Mutating a minibinder against a YopX domain protein

The target is a YopX protein domain-containing protein from Alphaproteobacteria.

Target sequence: MKVVTEFHDDLSCEIEASKTEDVYHGIIKYSEFEVGQISGRDLGAVSAQFKIICVLVDAGGMVRHGIIMLGYHNGAFEGDVLLVDGEIIGEWTSDDEEWCHFTATDAAMVSCSAPSPWLLHDSIATWMRETSGEKDPA

Starting binder sequence: SRERFERELREVSRAMREAKARGNDRRALNIASDYAFSLMSETDDAEILEELADALARILKGE

This is the structural model for those sequences.
């Protein structure tokens, strides 16, 4: 059952109480697109998590496909890459030719590349689906 | 625990402020994000998470 929706610029968090578990879920959207989901034991916990995400986005993070690319909007064009639930999955950089490179945590070499941060975001999302616990997609 | 959080936040805040003092806003943001998501994975305590959000906002704004 939906409890409340919280807003921050283009981000929103639609908080719902689970009907089957003692947990609250927050569906995070960027503009009109769902980008991830968070959860907590109560409304306050989910709301506080959303506030933290908003602070990071205001400081230059980009949120797409349930993925946060830090360093995107503040002109640095390099930083950590996170899932909305807080898992650090790697880091990204840009080179002198404006190509962008993502290197997964523990990887020996660049995991994917793209000619812009926007397209790198898409590439990371694809990479994550291919290398996650879904190694056998059937 | 509350005591662990307060100690860790002081250490993270100092590291972030040192990075910003050197003009390295990216490092300050990376320190903030690393700690924030680690803490969110360890606790559902709304008061702790709210205090973290407030502290990070102040430091990232340059306060």
């Amino acid at each position: 059952m939906k409890v409340v929706t919280e807003f921050h610029d283009d981000l929103s968090c639609e908080i719902e109480a689970s009907k089957t578990e003692d947990v609250y879920h927050g569906i995070i959207k960027y503009s009109e697109f769902e980008v991830g989901q968070i959860s907590g034991r109560d409304l306050g916990a989910v709301s506080a998590q959303f506030k933290i995400i908003c602070v990071l986005v205001d400081a230059g993070g980009m949120v797409r496909h349930g993925i946060i690319m830090l360093g995107y909007h503040n002109g640095a064009f390099e930083g950590d890459v996170l899932l909305v639930d807080g898992e650090i999955i790697g880091e990204w950089t840009s080179d002198d030719e404006e190509w962008c490179h993502f290197t997964a945590t523990d990887a020996a070499m660049v995991s994917c590349s793209a000619p812009s941060p926007w397209l790198l975001h898409d590439s990371i999302a694809t990479w994550m689906r291919e290398t996650s616990g879904e190694k056998d997609p059937a | 625990s509350r005591e662990r959080f307060e100690r860790e936040l002081r250490e993270v805040s100092r590291a972030m402020r040192e990075a910003k003092a050197r003009g390295n806003d990216r490092r300050a943001l990376n320190i903030a994000s690393d700690y924030a998501f680690s803490l969110m994975s360890e606790t559902d305590d709304a008061e702790i998470l709210e205090e973290l959000a407030d502290a990070l906002a102040r430091i990232l704004k340059g306060e």

All structures and outcomes here are computed predictions, not measurements.

The first round makes D34Q/E50S/E63Q. The binder's Asp34 rests on the target's Ile88 near Asp80, its Glu50 forms a salt bridge with the target's Lys51, and its Glu63 has no lasting contact. Swapped into the starting design, the set is predicted to boost binding, and it becomes the current lead. Gln34 keeps the Ile88 contact, and Ser50 hydrogen-bonds to Lys51. Relief of repulsion with Asp80 may help, though no mutation is tested alone.

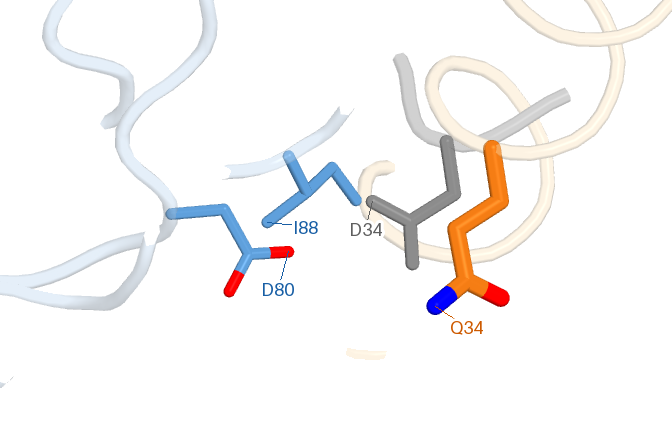
D34Q beside the target's Asp80 and Ile88, with the old side chain gray, the new one orange and target residues blue. Only one of the repeated predictions is pictured each time, with dashes for its possible hydrogen bonds; the discussion ignores those that don't recur across predictions.

S33M/A53M replaces two small binder residues: Ser33, against the target's Leu56 and Leu82, and Ala53, against its Lys51 and Ile52. The pair greatly weakens predicted binding. No reliable complex emerges, perhaps because one or both sites lack room for methionine.

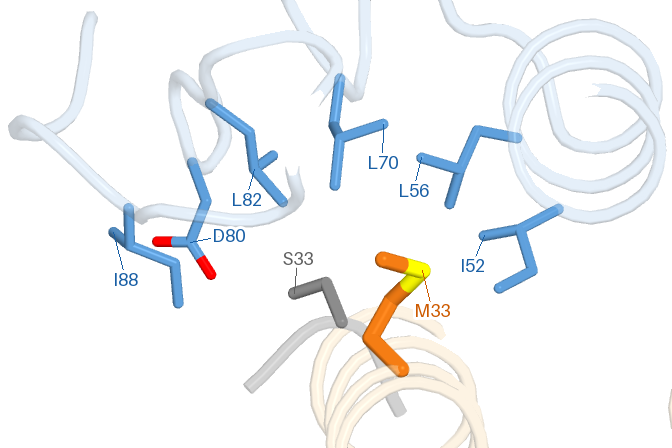
S33M with the target's Leu56, Leu70 and Leu82.

A53N/D54E changes the same alanine and the binder's Asp54, which forms a salt bridge with the target's Lys51. The current lead is predicted to remain by far the better binder. Asn53 still meets Lys51 and Ile52, but Glu54 loses the bridge, suggesting that geometry matters as well as charge.

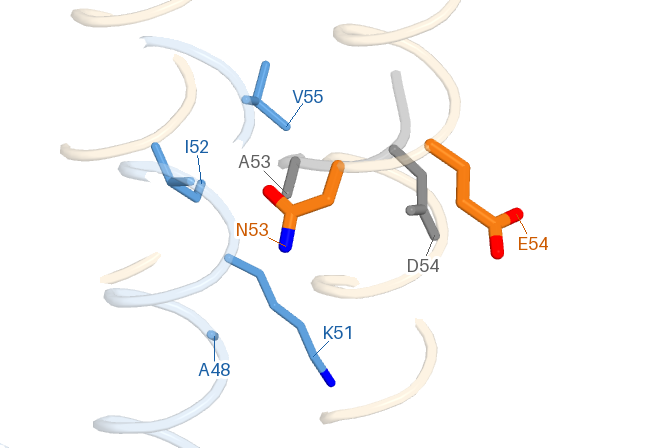
A53N/D54E near the target's Lys51 and Ile52.

In L29N/D44K, the binder's Leu29 starts against the target's Ala59 and Leu70, while its loop residue Asp44 touches the target's Arg41 and Ala45 and hydrogen-bonds to the Arg41 backbone. The variant shows a large predicted loss in affinity. Asn29 makes no lasting contact and Lys44 reaches only the target's Gly40, so both lost nonpolar packing and the lost hydrogen bond may contribute.

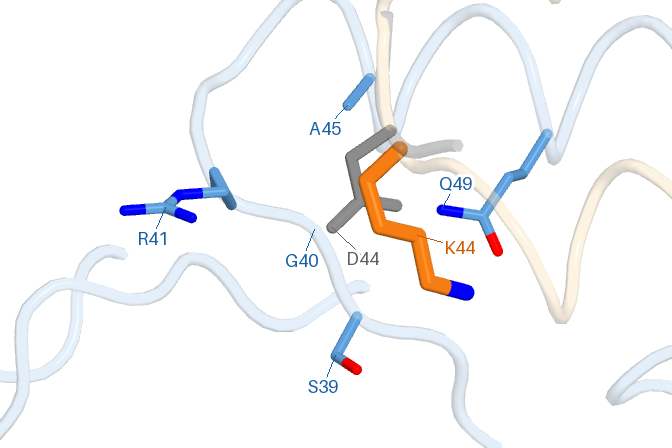
D44K near the target's Gly40, Arg41 and Ala45.

N30S/S33A/K61R alters the binder's Asn30, which grazes the target's Asp80, its Ser33, on the target's Leu56 and Leu82, and its Lys61, which has no stable partner. Swapped into the current lead, the set severely impairs modelled binding. Ser30 hydrogen-bonds to Asp80, while Ala33 keeps only Leu56. Farther off, the binder's Asp44 loses its hydrogen bond and its Leu49 leaves the target's Ile52, shifts that the mutated sites do not readily explain.

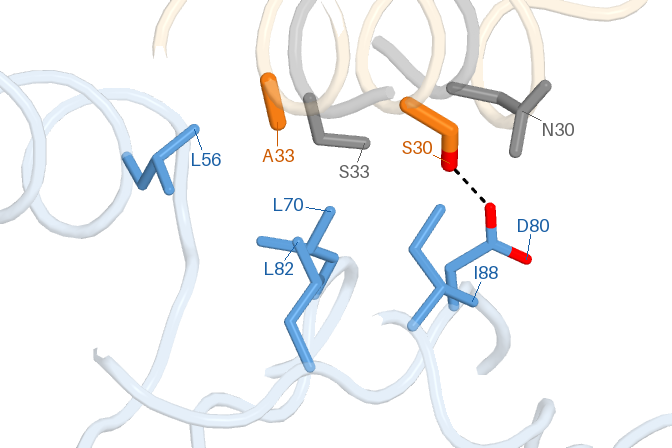
S33A and N30S with the target's Leu56, Asp80 and Leu82.

M40G/D54E removes the binder's Met40 side chain from the target's Gln49 and Ile52 and lengthens Asp54, the partner of the target's Lys51. The pair sharply weakens predicted binding. No trustworthy pose results; glycine offers little packing and tends to loosen helices, although D54E may share the blame.

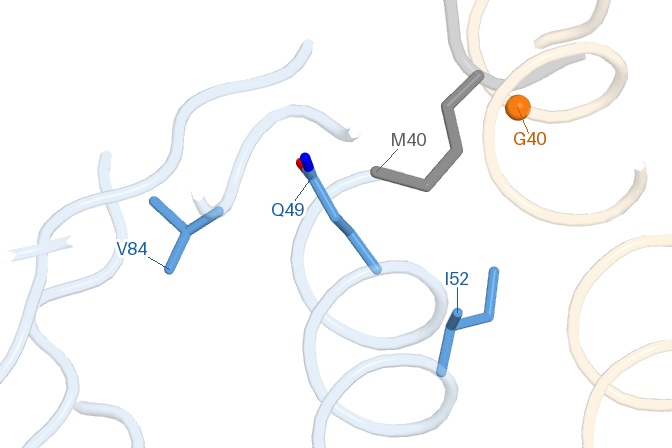
M40G with the target's Gln49, Ile52 and Val84.

F37M/L60F changes the binder's Phe37, lying on the target's Leu56, Leu82, Val84 and Gly86, and its Leu60, which brushes the target's Val55 and Ala59. The variant is expected to roughly match the current lead and is not kept. Met37 meets the target's Leu82, Gly86 and Ile88, and Phe60 settles on Val55 and Ala59, but the binder's Ala57 leaves Val55. Gains and losses may cancel.

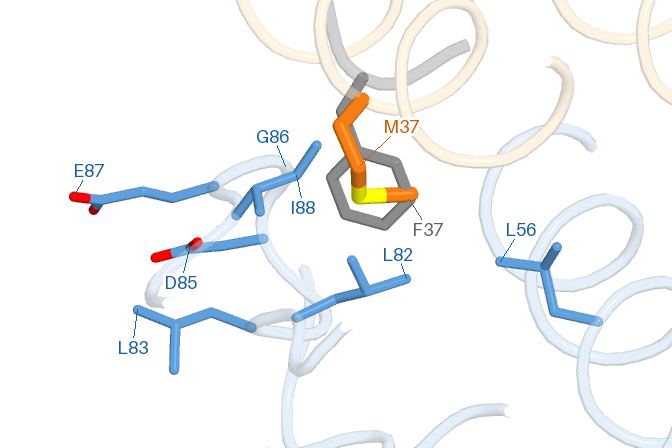
F37M with the target's Leu82, Gly86 and Ile88.

E6T/S33A/F37L combines the binder's Glu6, which has no regular target contact, with Ser33 and Phe37, which share the target's Leu56 and Leu82. Predicted affinity is about level, and the current lead stays. Ala33 adds the target's Leu70, and Leu37 covers its Leu56, Ile68, Val84 and Gly86. This nonpolar patch apparently needs no aromatic ring.

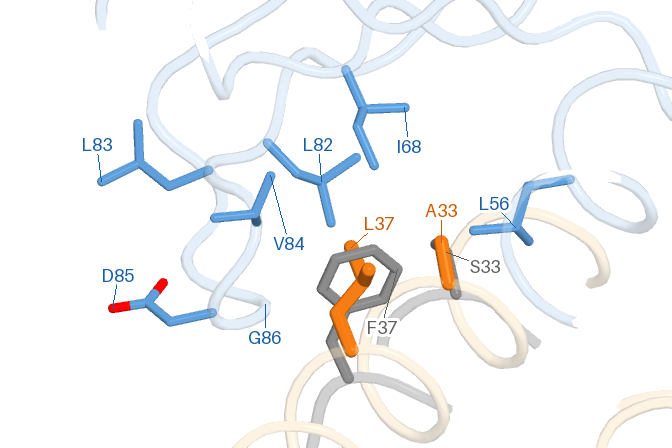
F37L and S33A with the target's Leu56, Ile68, Leu82 and Val84.

D44Q/L56N changes the binder's Asp44, on the target's Arg41 and Ala45, and the binder's own Leu56, which skims the target's Val55. Placed in the current lead, the pair heavily impairs predicted binding. Gln44 keeps the hydrogen bond but loses Ala45, and Asn56 still skims Val55. These small differences explain little; losing a negative charge near Arg41, or a leucine that may support the binder's fold, could matter.

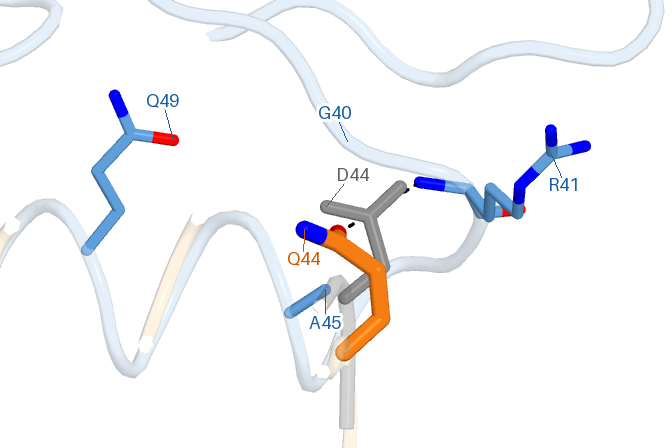
D44Q near the target's Arg41 and Ala45.

N30S/D44L alters the binder's Asn30, at the edge of the target's Asp80, and again the aspartate bonded to the target's Arg41. The pair weakens predicted binding. Ser30 hydrogen-bonds to Asp80, but the Leu44 side chain cannot bond to the Arg41 backbone, and the binder's Leu49 leaves the target's Ile52. These losses probably outweigh the gain.

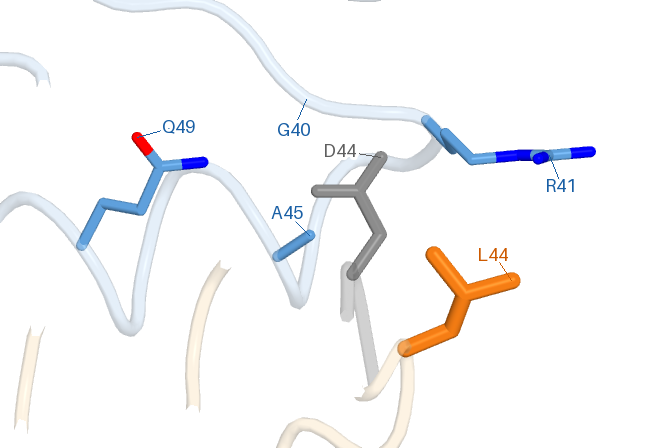
D44L near the target's Gly40, Arg41 and Ala45.

L49V/L52R replaces two binder leucines, the first resting on the target's Ile52 and the second scarcely reaching it. The current lead is predicted to bind much better. Val49 touches the target's Ala48 instead, Arg52 finds no partner, and the binder's Ala53 also leaves Ile52. Poorer cover of that isoleucine is a plausible cause, along with loss of the hydrogen bond from the binder's Asp44.

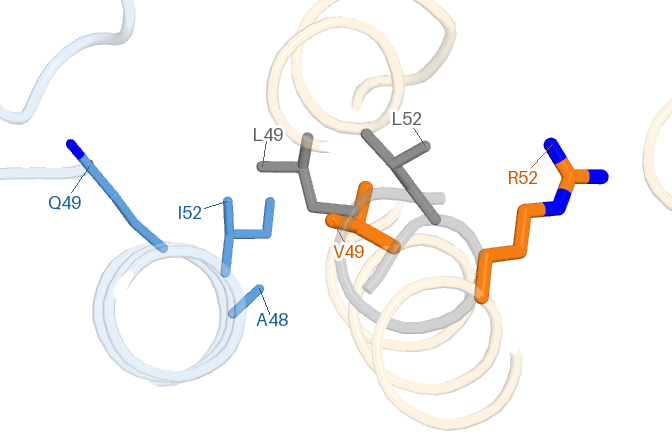
L49V/L52R with the target's Ala48, Gln49 and Ile52.

S33T/M40Q/A53E changes the binder's Ser33, on the target's Leu56 and Leu82, and its Met40 and Ala53, which both meet the target's Ile52. Computed affinity falls steeply. The complex cannot be placed with confidence, possibly because polar groups are forced against nonpolar surface.

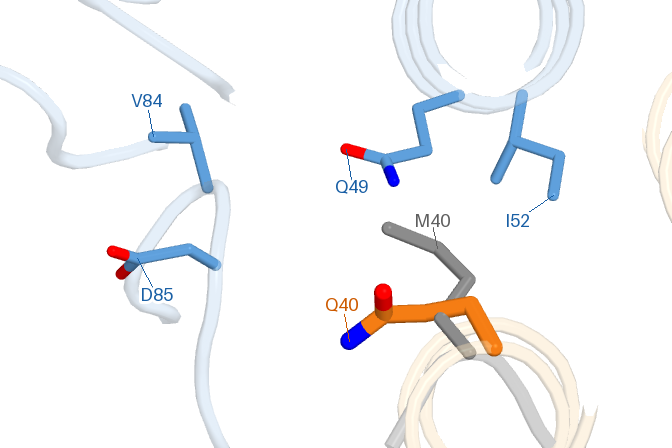
M40Q, overlaid on the earlier design's pose, with the target's Gln49 and Ile52.

N30S/F37L pairs the binder's Asn30, barely reaching the target's Asp80, with its Phe37, on the target's patch around Leu82. Swapped in, the pair boosts predicted binding and becomes the current lead. Ser30 hydrogen-bonds to Asp80, and Leu37 lies on the target's Leu82, Gly86, Glu87 and Ile88. The new bond may help, but it also appears in earlier losing variants, so context evidently matters.

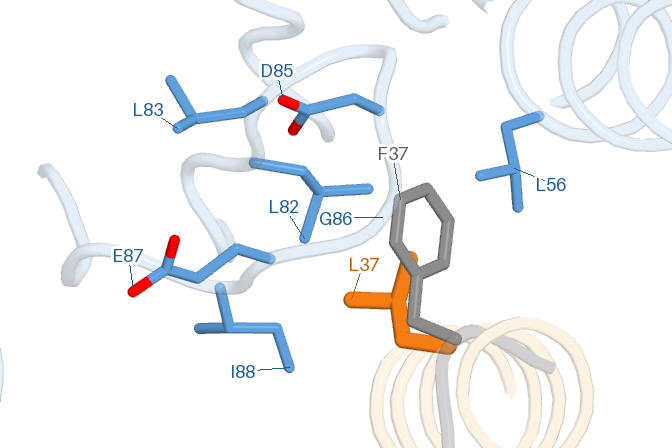
F37L with the target's Leu82, Gly86, Glu87 and Ile88.

L29F/A53V/L56P changes the binder's Leu29, Ala53 and Leu56, which respectively meet the target's Leu70, its Lys51 and Ile52, and, faintly, its Val55. The set greatly weakens modelled binding. No dependable pose is found; proline may disrupt the third helix, and the larger side chains may crowd the interface.

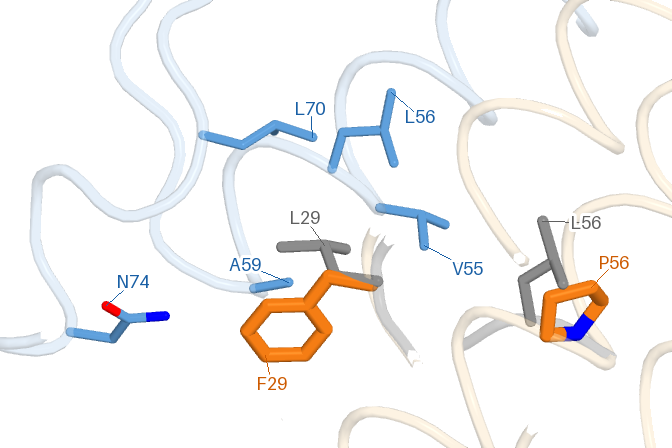
L29F and L56P, overlaid on the earlier design's pose, with the target's Val55, Ala59 and Leu70.

A46L/A53M/A57Y enlarges three binder alanines, which face the target's Gly44, its Lys51 and Ile52, and its Val55, respectively. The current lead is expected to stay far ahead as a binder. The variant yields no credible complex, suggesting that these helices meet too closely for so much bulk.

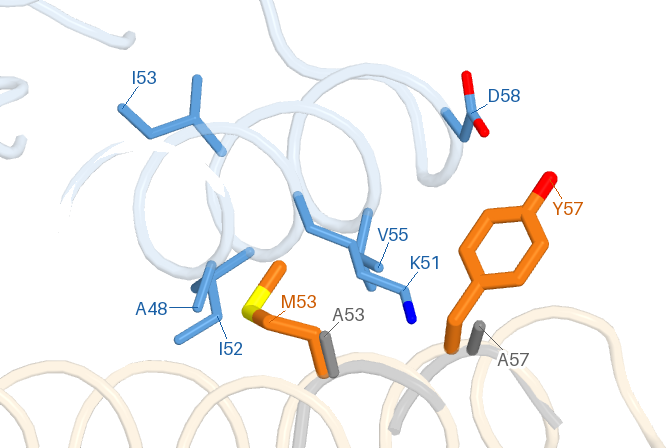
A53M and A57Y, overlaid on the earlier design's pose, with the target's Lys51, Ile52 and Val55.

D44P/L56I alters the binder's Asp44, now hydrogen-bonded to the target's Arg41 through both side chain and backbone, and the binder's Leu56, just reaching the target's Val55. Predicted affinity drops sharply. Ile56 packs against Val55, but Pro44 loses its hold on the target. Proline has neither a carboxylate nor a backbone NH, which likely costs the loop its anchor.

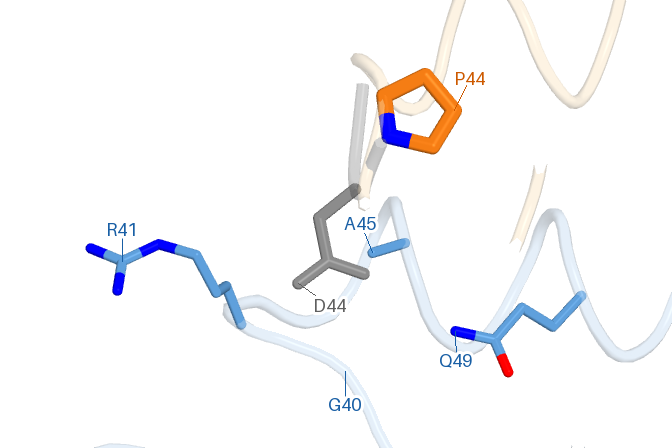
D44P near the target's Gly40, Arg41 and Ala45.

R10A/S33A changes the binder's Arg10, which has no persistent target contact, and its Ser33, now touching only the target's Leu82. Added to the current lead, the pair boosts predicted binding and is carried forward. Ala33 meets the target's Leu56, Leu70 and Leu82, and the binder's Arg26 gains a salt bridge with the target's Asp80. A methyl group plausibly suits these leucines, though S33A brings no gain in its earlier combinations and R10A may contribute.

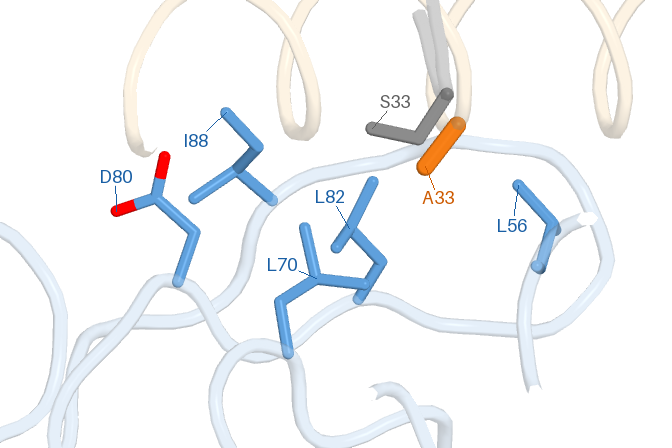
S33A with the target's Leu56, Leu70 and Leu82.

L49Y/L52I/L56D replaces the binder's Leu49, on the target's Ile52, and its Leu52 and Leu56, which graze the target's Ile52 and Val55, respectively. The set drastically weakens predicted binding. No convincing pose forms; tyrosine may be too large, and aspartate may unsettle the binder's fold.

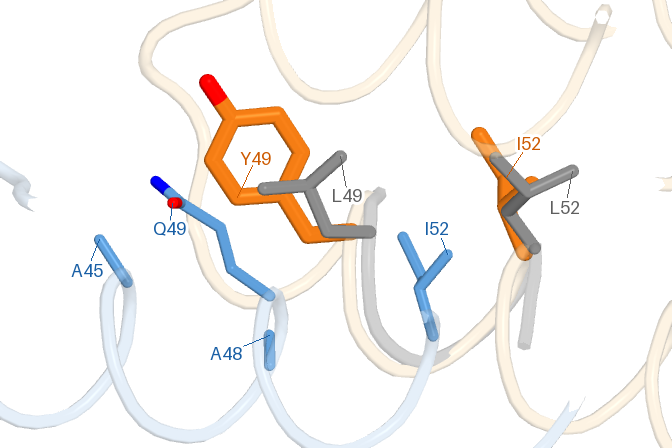
L49Y and L52I, overlaid on the earlier design's pose, with the target's Ala48, Gln49 and Ile52.

The best design carries R10A/N30S/S33A/D34Q/F37L/E50S/E63Q. It has a confidently modelled interface and is predicted to bind far better than the starting design.

Final binder sequence: SRERFERELAEVSRAMREAKARGNDRRALSIAAQYALSLMSETDDAEILSELADALARILKGQ

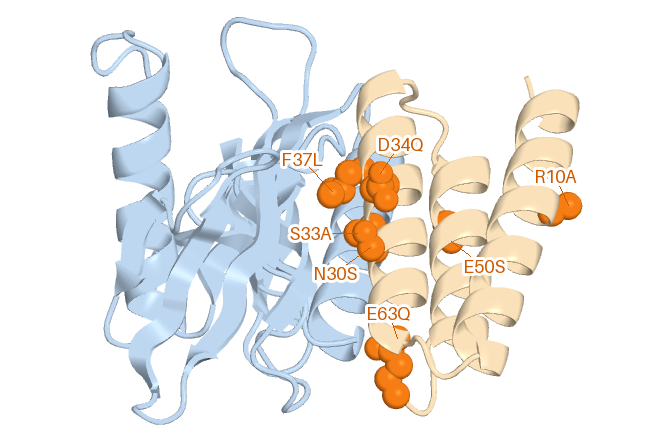
The whole final complex, with the target pale blue, the binder pale orange and side chains that differ from the start as orange spheres.

The predictions favor a close nonpolar fit, although every mutation is judged in combination. Binder positions 29, 33 and 37 cover the target's Leu56, Leu70 and Leu82, best with leucine, alanine and leucine. The binder's Met40, Leu49 and Ala53 surround the target's Ile52, and its small Ala46 and Ala57 lie against the same target helix.

Among polar contacts, the models favor the binder's Asp44 at the target's Arg41, and its Asp54 and Ser50 at the target's Lys51. Near the target's Asp80, they favor a binder offering Arg26, Ser30 and a neutral Gln34. They argue against enlarging binder position 33 or 53, lengthening Asp54, or replacing Asp44, Met40 or the leucines at 29, 49, 52 and 56, since every variant that does so is predicted to bind less well.